The target was a cystatin domain-containing protein from Lupinus luteus.

Target sequence: MAASFSVFVPIDHTDPSVREFATFAVAKHNRDSRQNLKFESVVKAEMKEADFPIYRIGLTAKNGDAVNNYETTNLETL

Starting nanobody, numbered sequentially along the chain: QVQLQESGGGLVQAGGSLRLSCAASGGTSGLLGMGWFRQAPGKEREFVAASFVITGRTYYADSVRGRFTISRDNAKNTVYLEMNSLKPEDTAVYYCAAYVVTLTTTPRGELETFWGQGTQVTVSS

Here is the predicted structure of the unmutated complex.
């Protein structure tokens, strides 16, 4: 069996499932680092076909008054 | 950090059944899913099955579809692999995997994955 590699390709970042994963990632980050980031928006989303779909999501969140860019690699959207 | 404990491996006759378990503990907030990989002697580790927390969806390698069933106990962060109609080709060390979400300011490009120590499954003809 030969290993296959996929590449990330863009997908619709306005999909509600993508937003759900983004908010999950921010919430987990807040718990782990004792921060209080406020999720703002998804700015890009990409998907790679592997043994299962893998999503790479770019998002913004507020840290106080500052809006910063973040990335999360997640699994399947709803 | 996530710790994984596999159990349920052993020796079984071809056509038989086994049930593997893997319990995740520590660092389980942000758990996206759990799954199973296997590695036979002299071969690369290969995907077997995965089950995801949010969607409840399951995925199987073609070689095991219809014979193996993955399931989860959400309350216990435990995944099970019910293996039926076992073949000698299924002989391998079976590894539990856990997938955990991360948030970074720099691109990573890959899932954060934690591995168990593995459990031996041997199917004799």
């Amino acid at each position: 069996m030969a290993a296959s590699f996929s590449v990330f390709v863009p997908i619709d970042h306005t999909d509600p499932s993508v937003r759900e994963f983004a908010t999950f990632a921010v919430a987990k980050h807040n718990r782990d680092s004792r921060q209080n980031l406020k999720f703002e928006s998804v700015v890009k989303a990409e998907m790679k076909e592997a043994d299962f779909p893998i999503y790479r999501i770019g998002l913004t969140a507020k840290n106080g008054d500052a809006v910063n860019n973040y990335e999360t690699t997640n699994l399947e959207t709803l | 950090q996530v710790q994984l404990q596999e159990s349920g491996g052993g020796l079984v006759q071809a056509g038989g059944s086994l049930r593997l378990s893997c319990a995740a503990s520590g660092g389980t907030s942000g758990l996206l899913g759990m799954g199973w990989f296997r590695q036979a002697p002299g071969k690369e580790r290969e995907f077997v099955a995965a089950s995801f927390v949010i969607t409840g969806r399951t995925y199987y390698a073609d070689s095991v579809r219809g014979r193996f069933t993955i399931s989860r106990d959400n309350a216990k962060n435990t995944v099970y692999l019910e293996m039926n109609s076992l073949k000698p080709e299924d002989t391998a060390v079976y590894y539990c995997a856990a997938y955990v979400v991360t948030l970074t300011t720099t691109p990573r490009g890959e899932l954060e994955t934690f591995w168990g120590q593995g459990t031996q499954v041997t199917v004799s003809s």

Every structure, gain, loss and tie described here was computed rather than measured.

The first mutant changed the binder's leucine 32 to phenylalanine, tyrosine 59 to isoleucine, valine 101 to leucine and threonine 105 to arginine. On the target, Leu32 had touched Phe24, Asn74 and Leu75; Tyr59, Phe52 and Pro53; Val101, Phe24, Ala25 and Lys28; and Thr105, Tyr70. Following these mutations, the nanobody was predicted to bind less tightly than the parent, meaning the best design so far, which only an improvement replaced. No reliable pose emerged, and no single mutation could be blamed.

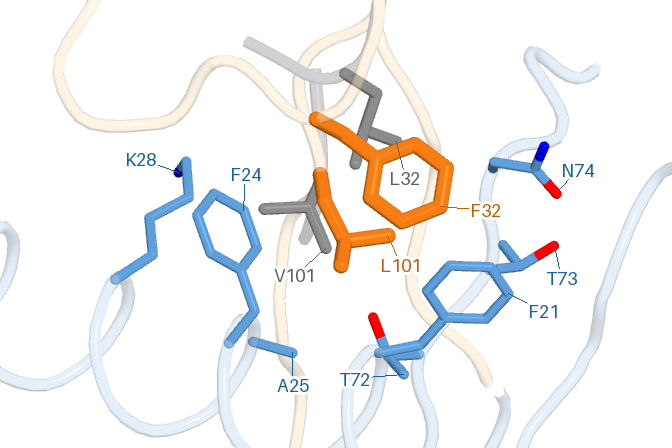
Valine 101 to leucine and leucine 32 to phenylalanine, with old side chains gray, new ones orange, and target residues including Phe24, Lys28 and Asn74 blue. The close-ups each come from a single predicted structure, whose polar contacts are dashed; a bond that most other predictions lack is treated as absent in the text.

Next came arginine 57 to tyrosine in CDR2, where the arginine had only grazed the target's Thr77. Predicted recognition was far poorer than in the parent. The mutant could not be placed with confidence, and so faint a contact did not explain the loss.

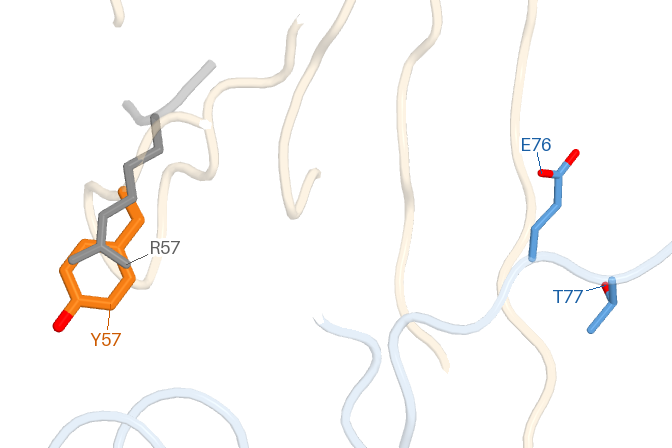
Arginine 57 to tyrosine, beside target Glu76 and Thr77.

Leucine 32 to methionine altered the CDR1 residue lying against target Phe24, Asn74 and Leu75. With methionine there, engagement was expected to be roughly preserved, and the parent stayed. Met32 kept only Phe24, suggesting that the other contacts were dispensable here.

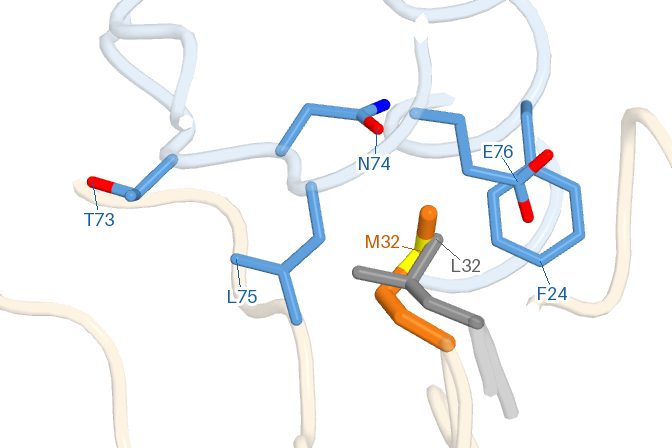
Leucine 32 to methionine, near target Phe24, Asn74 and Leu75.

Serine 29 to alanine, leucine 32 to serine, threonine 104 to valine and leucine 111 to tyrosine came together. Besides Leu32's packing, these positions had supplied Ser29's hydrogen bond to target Asp32, Thr104's backbone bond to target Glu71, and Leu111's contacts with target Phe52, Thr73 and Leu75. Modelled engagement faded sharply. There was no trustworthy pose, though replacing both leucines might have spoiled the hydrophobic fit.

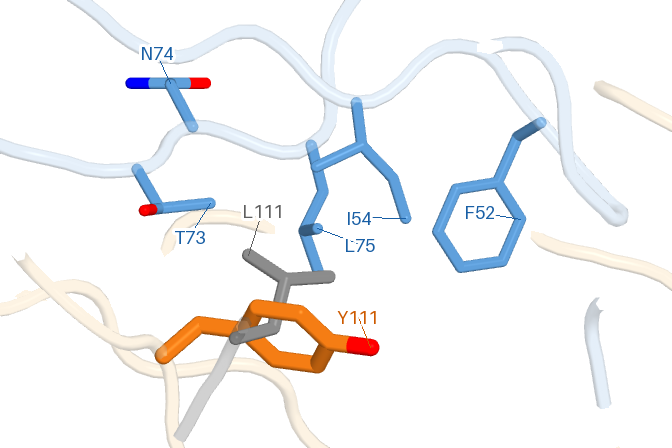
Leucine 111 to tyrosine, among target Phe52, Ile54, Thr73 and Leu75.

In CDR3, proline 107 to isoleucine replaced a residue that had just brushed target Glu71. The computed effect on binding was detrimental. The pose was uncertain; perhaps the proline ring had helped shape the loop by restricting its backbone.

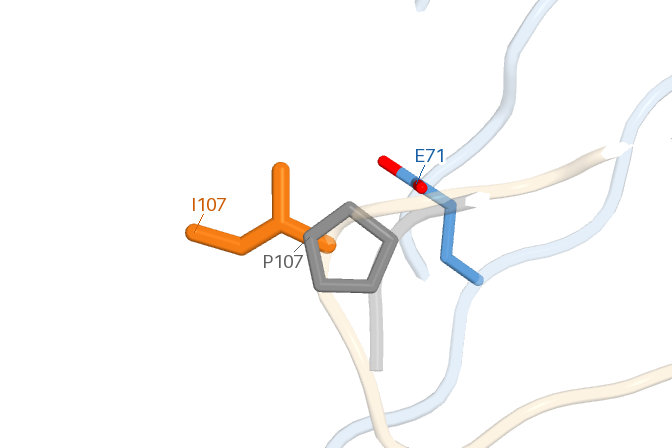
Proline 107 to isoleucine, beside target Glu71.

Threonine 104 to leucine changed a binder residue paired backbone to backbone with target Glu71. After this mutation, binding was predicted to be looser. No dependable structure resulted. Leucine could in principle have made the same bond, so threonine may have helped by favoring an extended backbone.

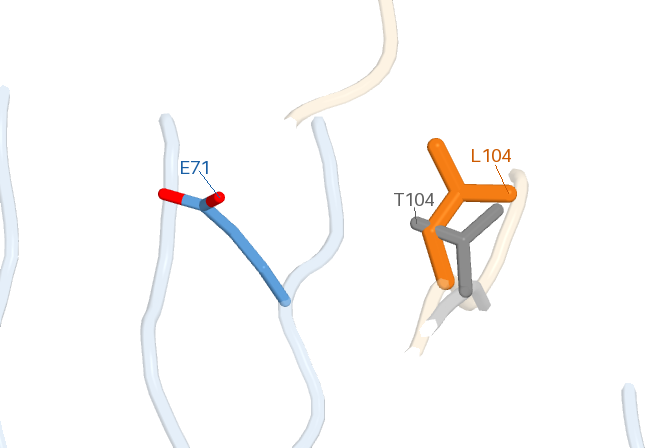
Threonine 104 to leucine, beside target Glu71.

Another mutant combined leucine 32 to histidine, phenylalanine 52 to tryptophan, valine 100 to glutamine and leucine 111 to tyrosine. The binder's Leu32, Phe52 and Leu111 had converged on target Leu75, the latter two also meeting the target's own Phe52, while Val100 had skimmed target Lys28. Recognition was predicted to be much poorer. Without a settled pose, crowding around Leu75 remained only a plausible cause.

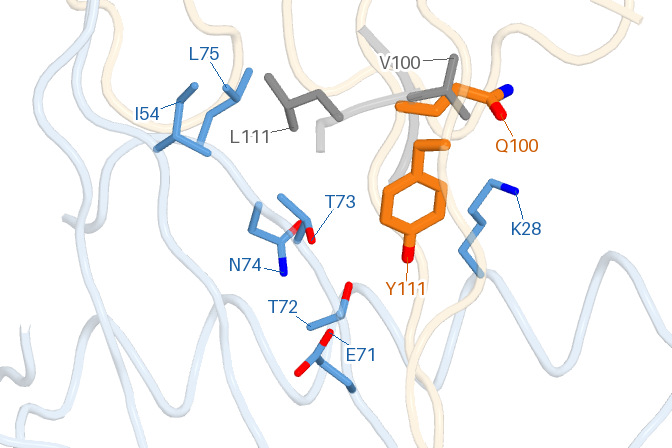
Leucine 111 to tyrosine and valine 100 to glutamine, overlaid on the parent's pose near target Lys28, Thr73 and Leu75.

Leucine 103 to methionine changed the CDR3 side chain nestled among target Val26, His29, Leu59 and Tyr70, between helix and sheet. On taking up methionine, the binder was expected to engage about as well, so leucine stayed. Met103 kept those partners and reached target Ala25 and Thr72 too. Apparently either side chain filled the site adequately.

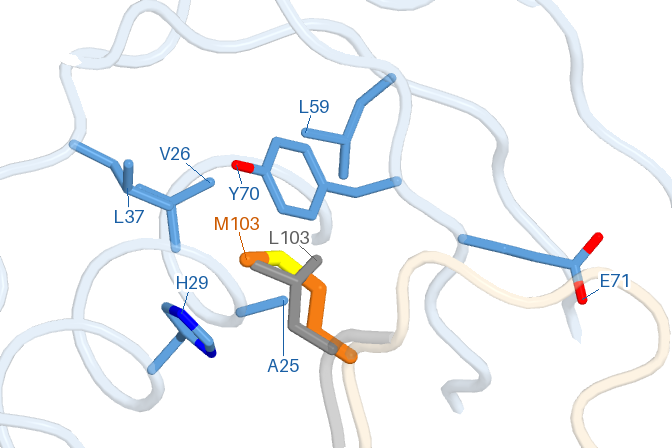
Leucine 103 to methionine, among target Val26, His29, Leu59 and Tyr70.

Valine 101 to glutamate came at a binder position that had rested on target Phe24, Ala25 and Lys28, with a backbone hydrogen bond to the lysine. This mutant's predicted engagement weakened. Glu101 lost the Lys28 packing but kept the rest and added hydrogen bonds to target Thr72 and Asn74, while binder Phe52 picked up target Glu76. The new bonds probably did not repay the cost of burying a charge in a hydrophobic spot.

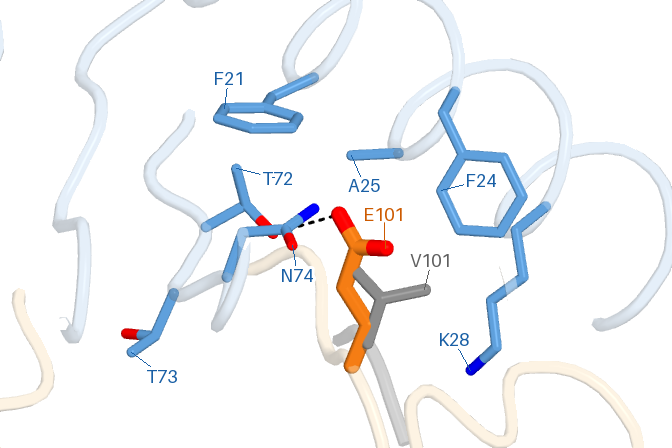
Valine 101 to glutamate, near target Phe24, Lys28, Thr72 and Asn74.

Glycine 30 to tyrosine was paired with leucine 103 to tryptophan. The glycine had lightly touched target Phe24, Lys28 and Arg31, and the leucine had occupied the site between helix and sheet. The predicted effect on binding was strongly detrimental. No convincing pose was found; tryptophan may have been too bulky, though losing the glycine could also have mattered.

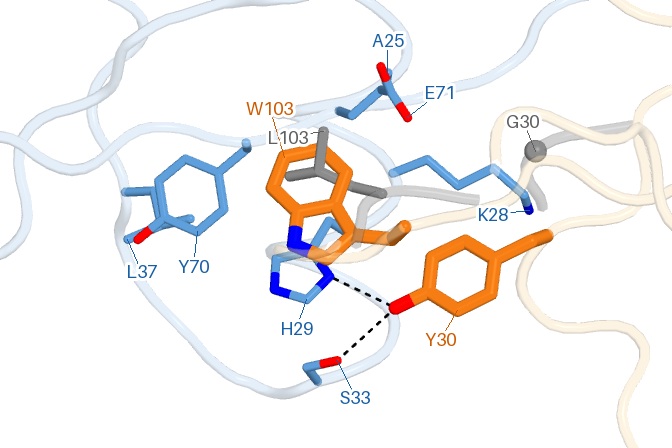
Leucine 103 to tryptophan and glycine 30 to tyrosine, near target Lys28, His29 and Tyr70.

Then came serine 29 to tyrosine, threonine 55 to aspartate, tyrosine 99 to valine and threonine 104 to asparagine. Ser29, Thr55 and Thr104 had hydrogen-bonded to target Asp32, Glu76 and Glu71 respectively, and Tyr99 had leaned on target Phe52 and Leu75. Following these mutations, the binder was expected to hold far less tightly. Its placement was unresolved, but lost aromatic packing or repulsion from Glu76 could have contributed.

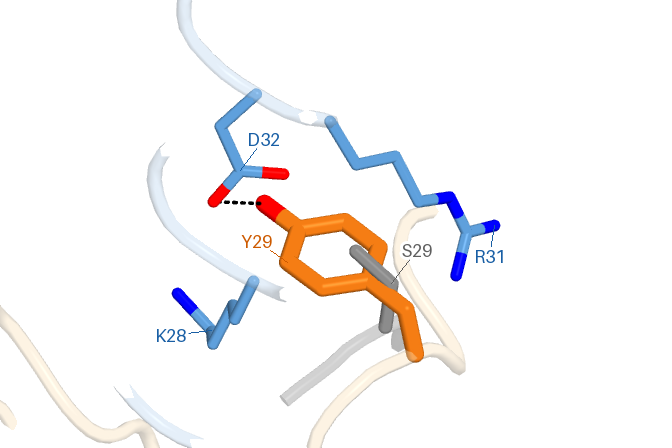
Serine 29 to tyrosine, near target Lys28, Arg31 and Asp32.

A CDR3 mutant carried threonine 105 to leucine, arginine 108 to tyrosine, glycine 109 to threonine and leucine 111 to valine. On the target, Thr105 had met Tyr70, Arg108 had made a backbone bond to Glu71, Gly109 had grazed Arg56, Glu71 and nearby residues, and Leu111 had covered Phe52, Thr73 and Leu75. Computed recognition fell far below the parent's. No clear pose emerged; possibly the loop no longer lay flat against the sheet.

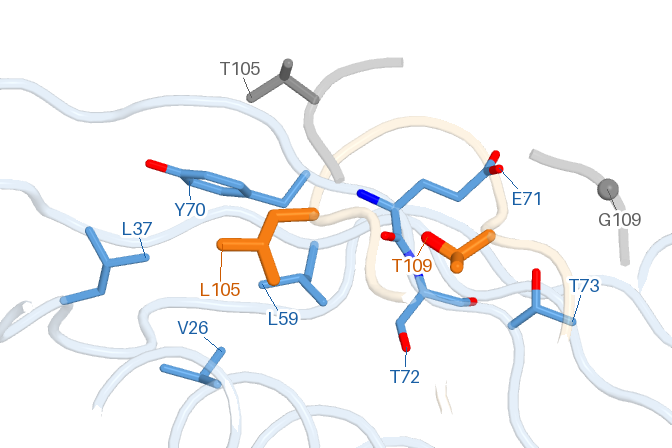
Threonine 105 to leucine and glycine 109 to threonine, overlaid on the parent's pose near target Tyr70, Glu71 and Thr73.

Serine 29 to aspartate replaced the CDR1 residue hydrogen-bonded to target Asp32. With aspartate, engagement was predicted to be enhanced, and this mutant became the parent. Asp29 formed a salt bridge with target Arg31, which presumably outweighed the like charge of nearby Asp32.

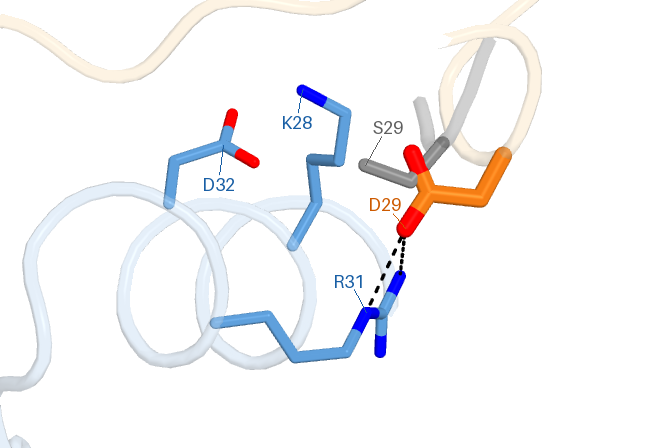
Serine 29 to aspartate, near target Lys28, Arg31 and Asp32.

On that background came phenylalanine 52 to serine and threonine 105 to proline. The phenylalanine had pressed against target Phe52 and Leu75, the threonine against target Tyr70. Modelled engagement intensified, and both mutations were carried forward. Ser52 only skimmed target Leu75 and Glu76, and Pro105 target Asn69 and Tyr70. Elsewhere, binder Leu32 and Val101 gained target Phe21 as binder Ile54 lost it; Leu32 and Leu111 left target Leu75, and Leu111 reached target Asn74. These exchanges did not clearly explain the gain, though proline may have stiffened CDR3.

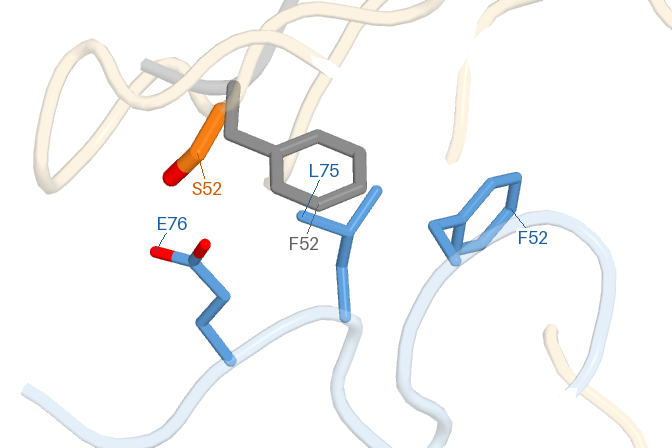
Binder phenylalanine 52 to serine, near target Phe52, Leu75 and Glu76.

The next mutant added valine 53 to tryptophan, threonine 55 to serine, arginine 108 to glycine and glycine 109 to alanine. Val53 had lacked a steady partner, Thr55 had packed against and hydrogen-bonded to target Glu76, and Arg108 and Gly109 had made backbone bonds to target Glu71. The computed effect on binding was favorable, making this the parent. Both Glu71 bonds persisted, and Ala109 added a backbone bond to target Arg56. Trp53 found no lasting contact, and Ser55 merely brushed target Glu76 and Leu78. Binder Leu32 and Ser52 settled onto target Leu75 and Thr104 onto Glu71, while Leu111 left target Asn74. CDR3 may have seated better, but no mutation could be credited alone.

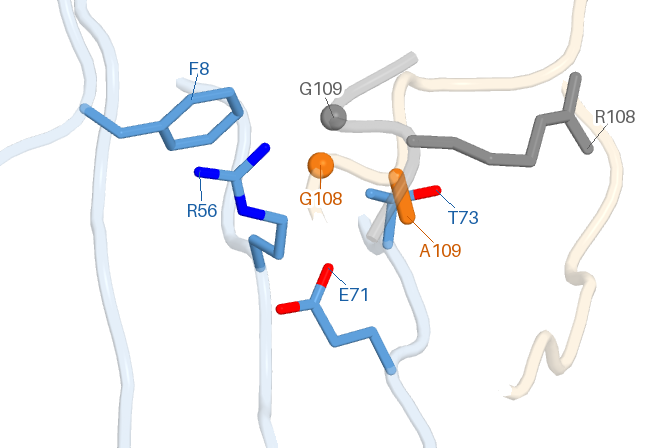
Glycine 109 to alanine and arginine 108 to glycine, near target Phe8, Arg56, Glu71 and Thr73.

Arginine 57 to leucine, leucine 103 to serine, threonine 104 to histidine and leucine 111 to glutamine followed. In this parent, Arg57 had a salt bridge to target Glu76, Leu103 sat between helix and sheet, Thr104 paired with target Glu71, and Leu111 touched target Phe52, Ile54 and Thr73. After these mutations, binding was predicted to be far weaker. No credible pose remained, plausibly because two hydrophobic anchors had turned polar and the bridging charge was gone.

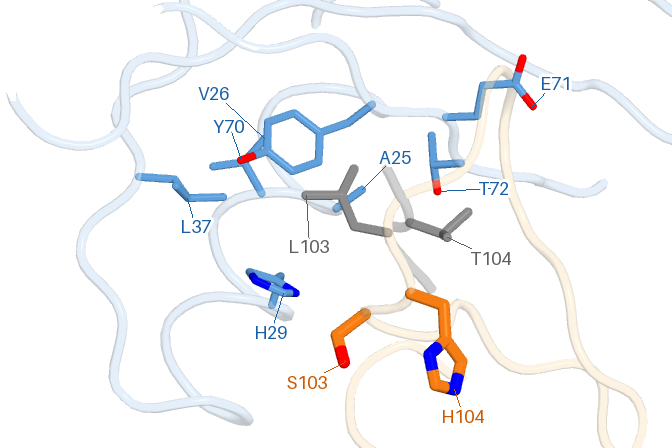
Leucine 103 to serine and threonine 104 to histidine, overlaid on the parent's pose near target Val26, His29, Tyr70 and Glu71.

The best design therefore carried Asp29, Ser52, Trp53, Ser55, Pro105, Gly108 and Ala109. It was predicted to bind far better than the starting nanobody, with a confidently modelled interface.

Final sequence: QVQLQESGGGLVQAGGSLRLSCAASGGTDGLLGMGWFRQAPGKEREFVAASSWISGRTYYADSVRGRFTISRDNAKNTVYLEMNSLKPEDTAVYYCAAYVVTLTPTPGAELETFWGQGTQVTVSS

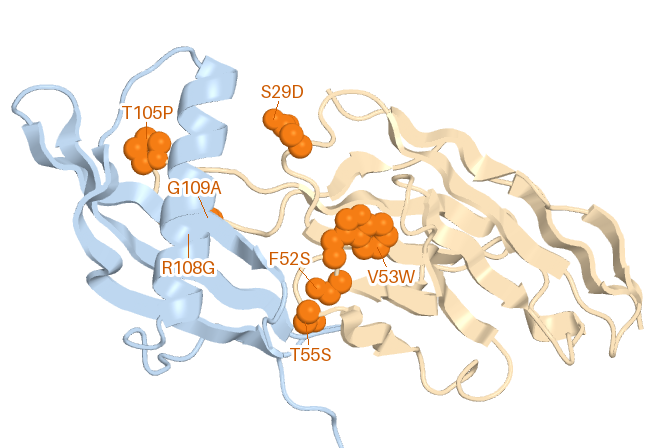
The whole final complex, with the target pale blue, the binder pale orange and side chains that differ from the start as orange spheres.

Overall, the predictions favored a binder with medium-sized hydrophobic side chains in CDR3: Val101 on the target's helix, leucine or methionine at 103 between helix and sheet, and Leu111 against target Phe52, Ile54 and Thr73. The binder's aromatic Phe47, Tyr59 and Tyr99 surrounded that same phenylalanine, whereas its own position 52 could be small, at least alongside Pro105. Backbone hydrogen bonds from binder residues 102, 104 and 108 to 110 fastened the loop to the target strand from Glu71 to Thr73, with threonine preferred at 104, proline at 107, and small residues accommodated at 108 and 109. Complementary charges completed the modelled interface: binder Asp29 with target Lys28 and Arg31, Arg57 with target Glu76, and Glu110 with target Lys48.

The predictions disfavored glutamate at binder position 101, tyrosine at 57, leucine at 104 and isoleucine at 107. Less certainly, since those mutations came only in combinations, they also argued against bulky aromatic or polar residues at 103 and 111.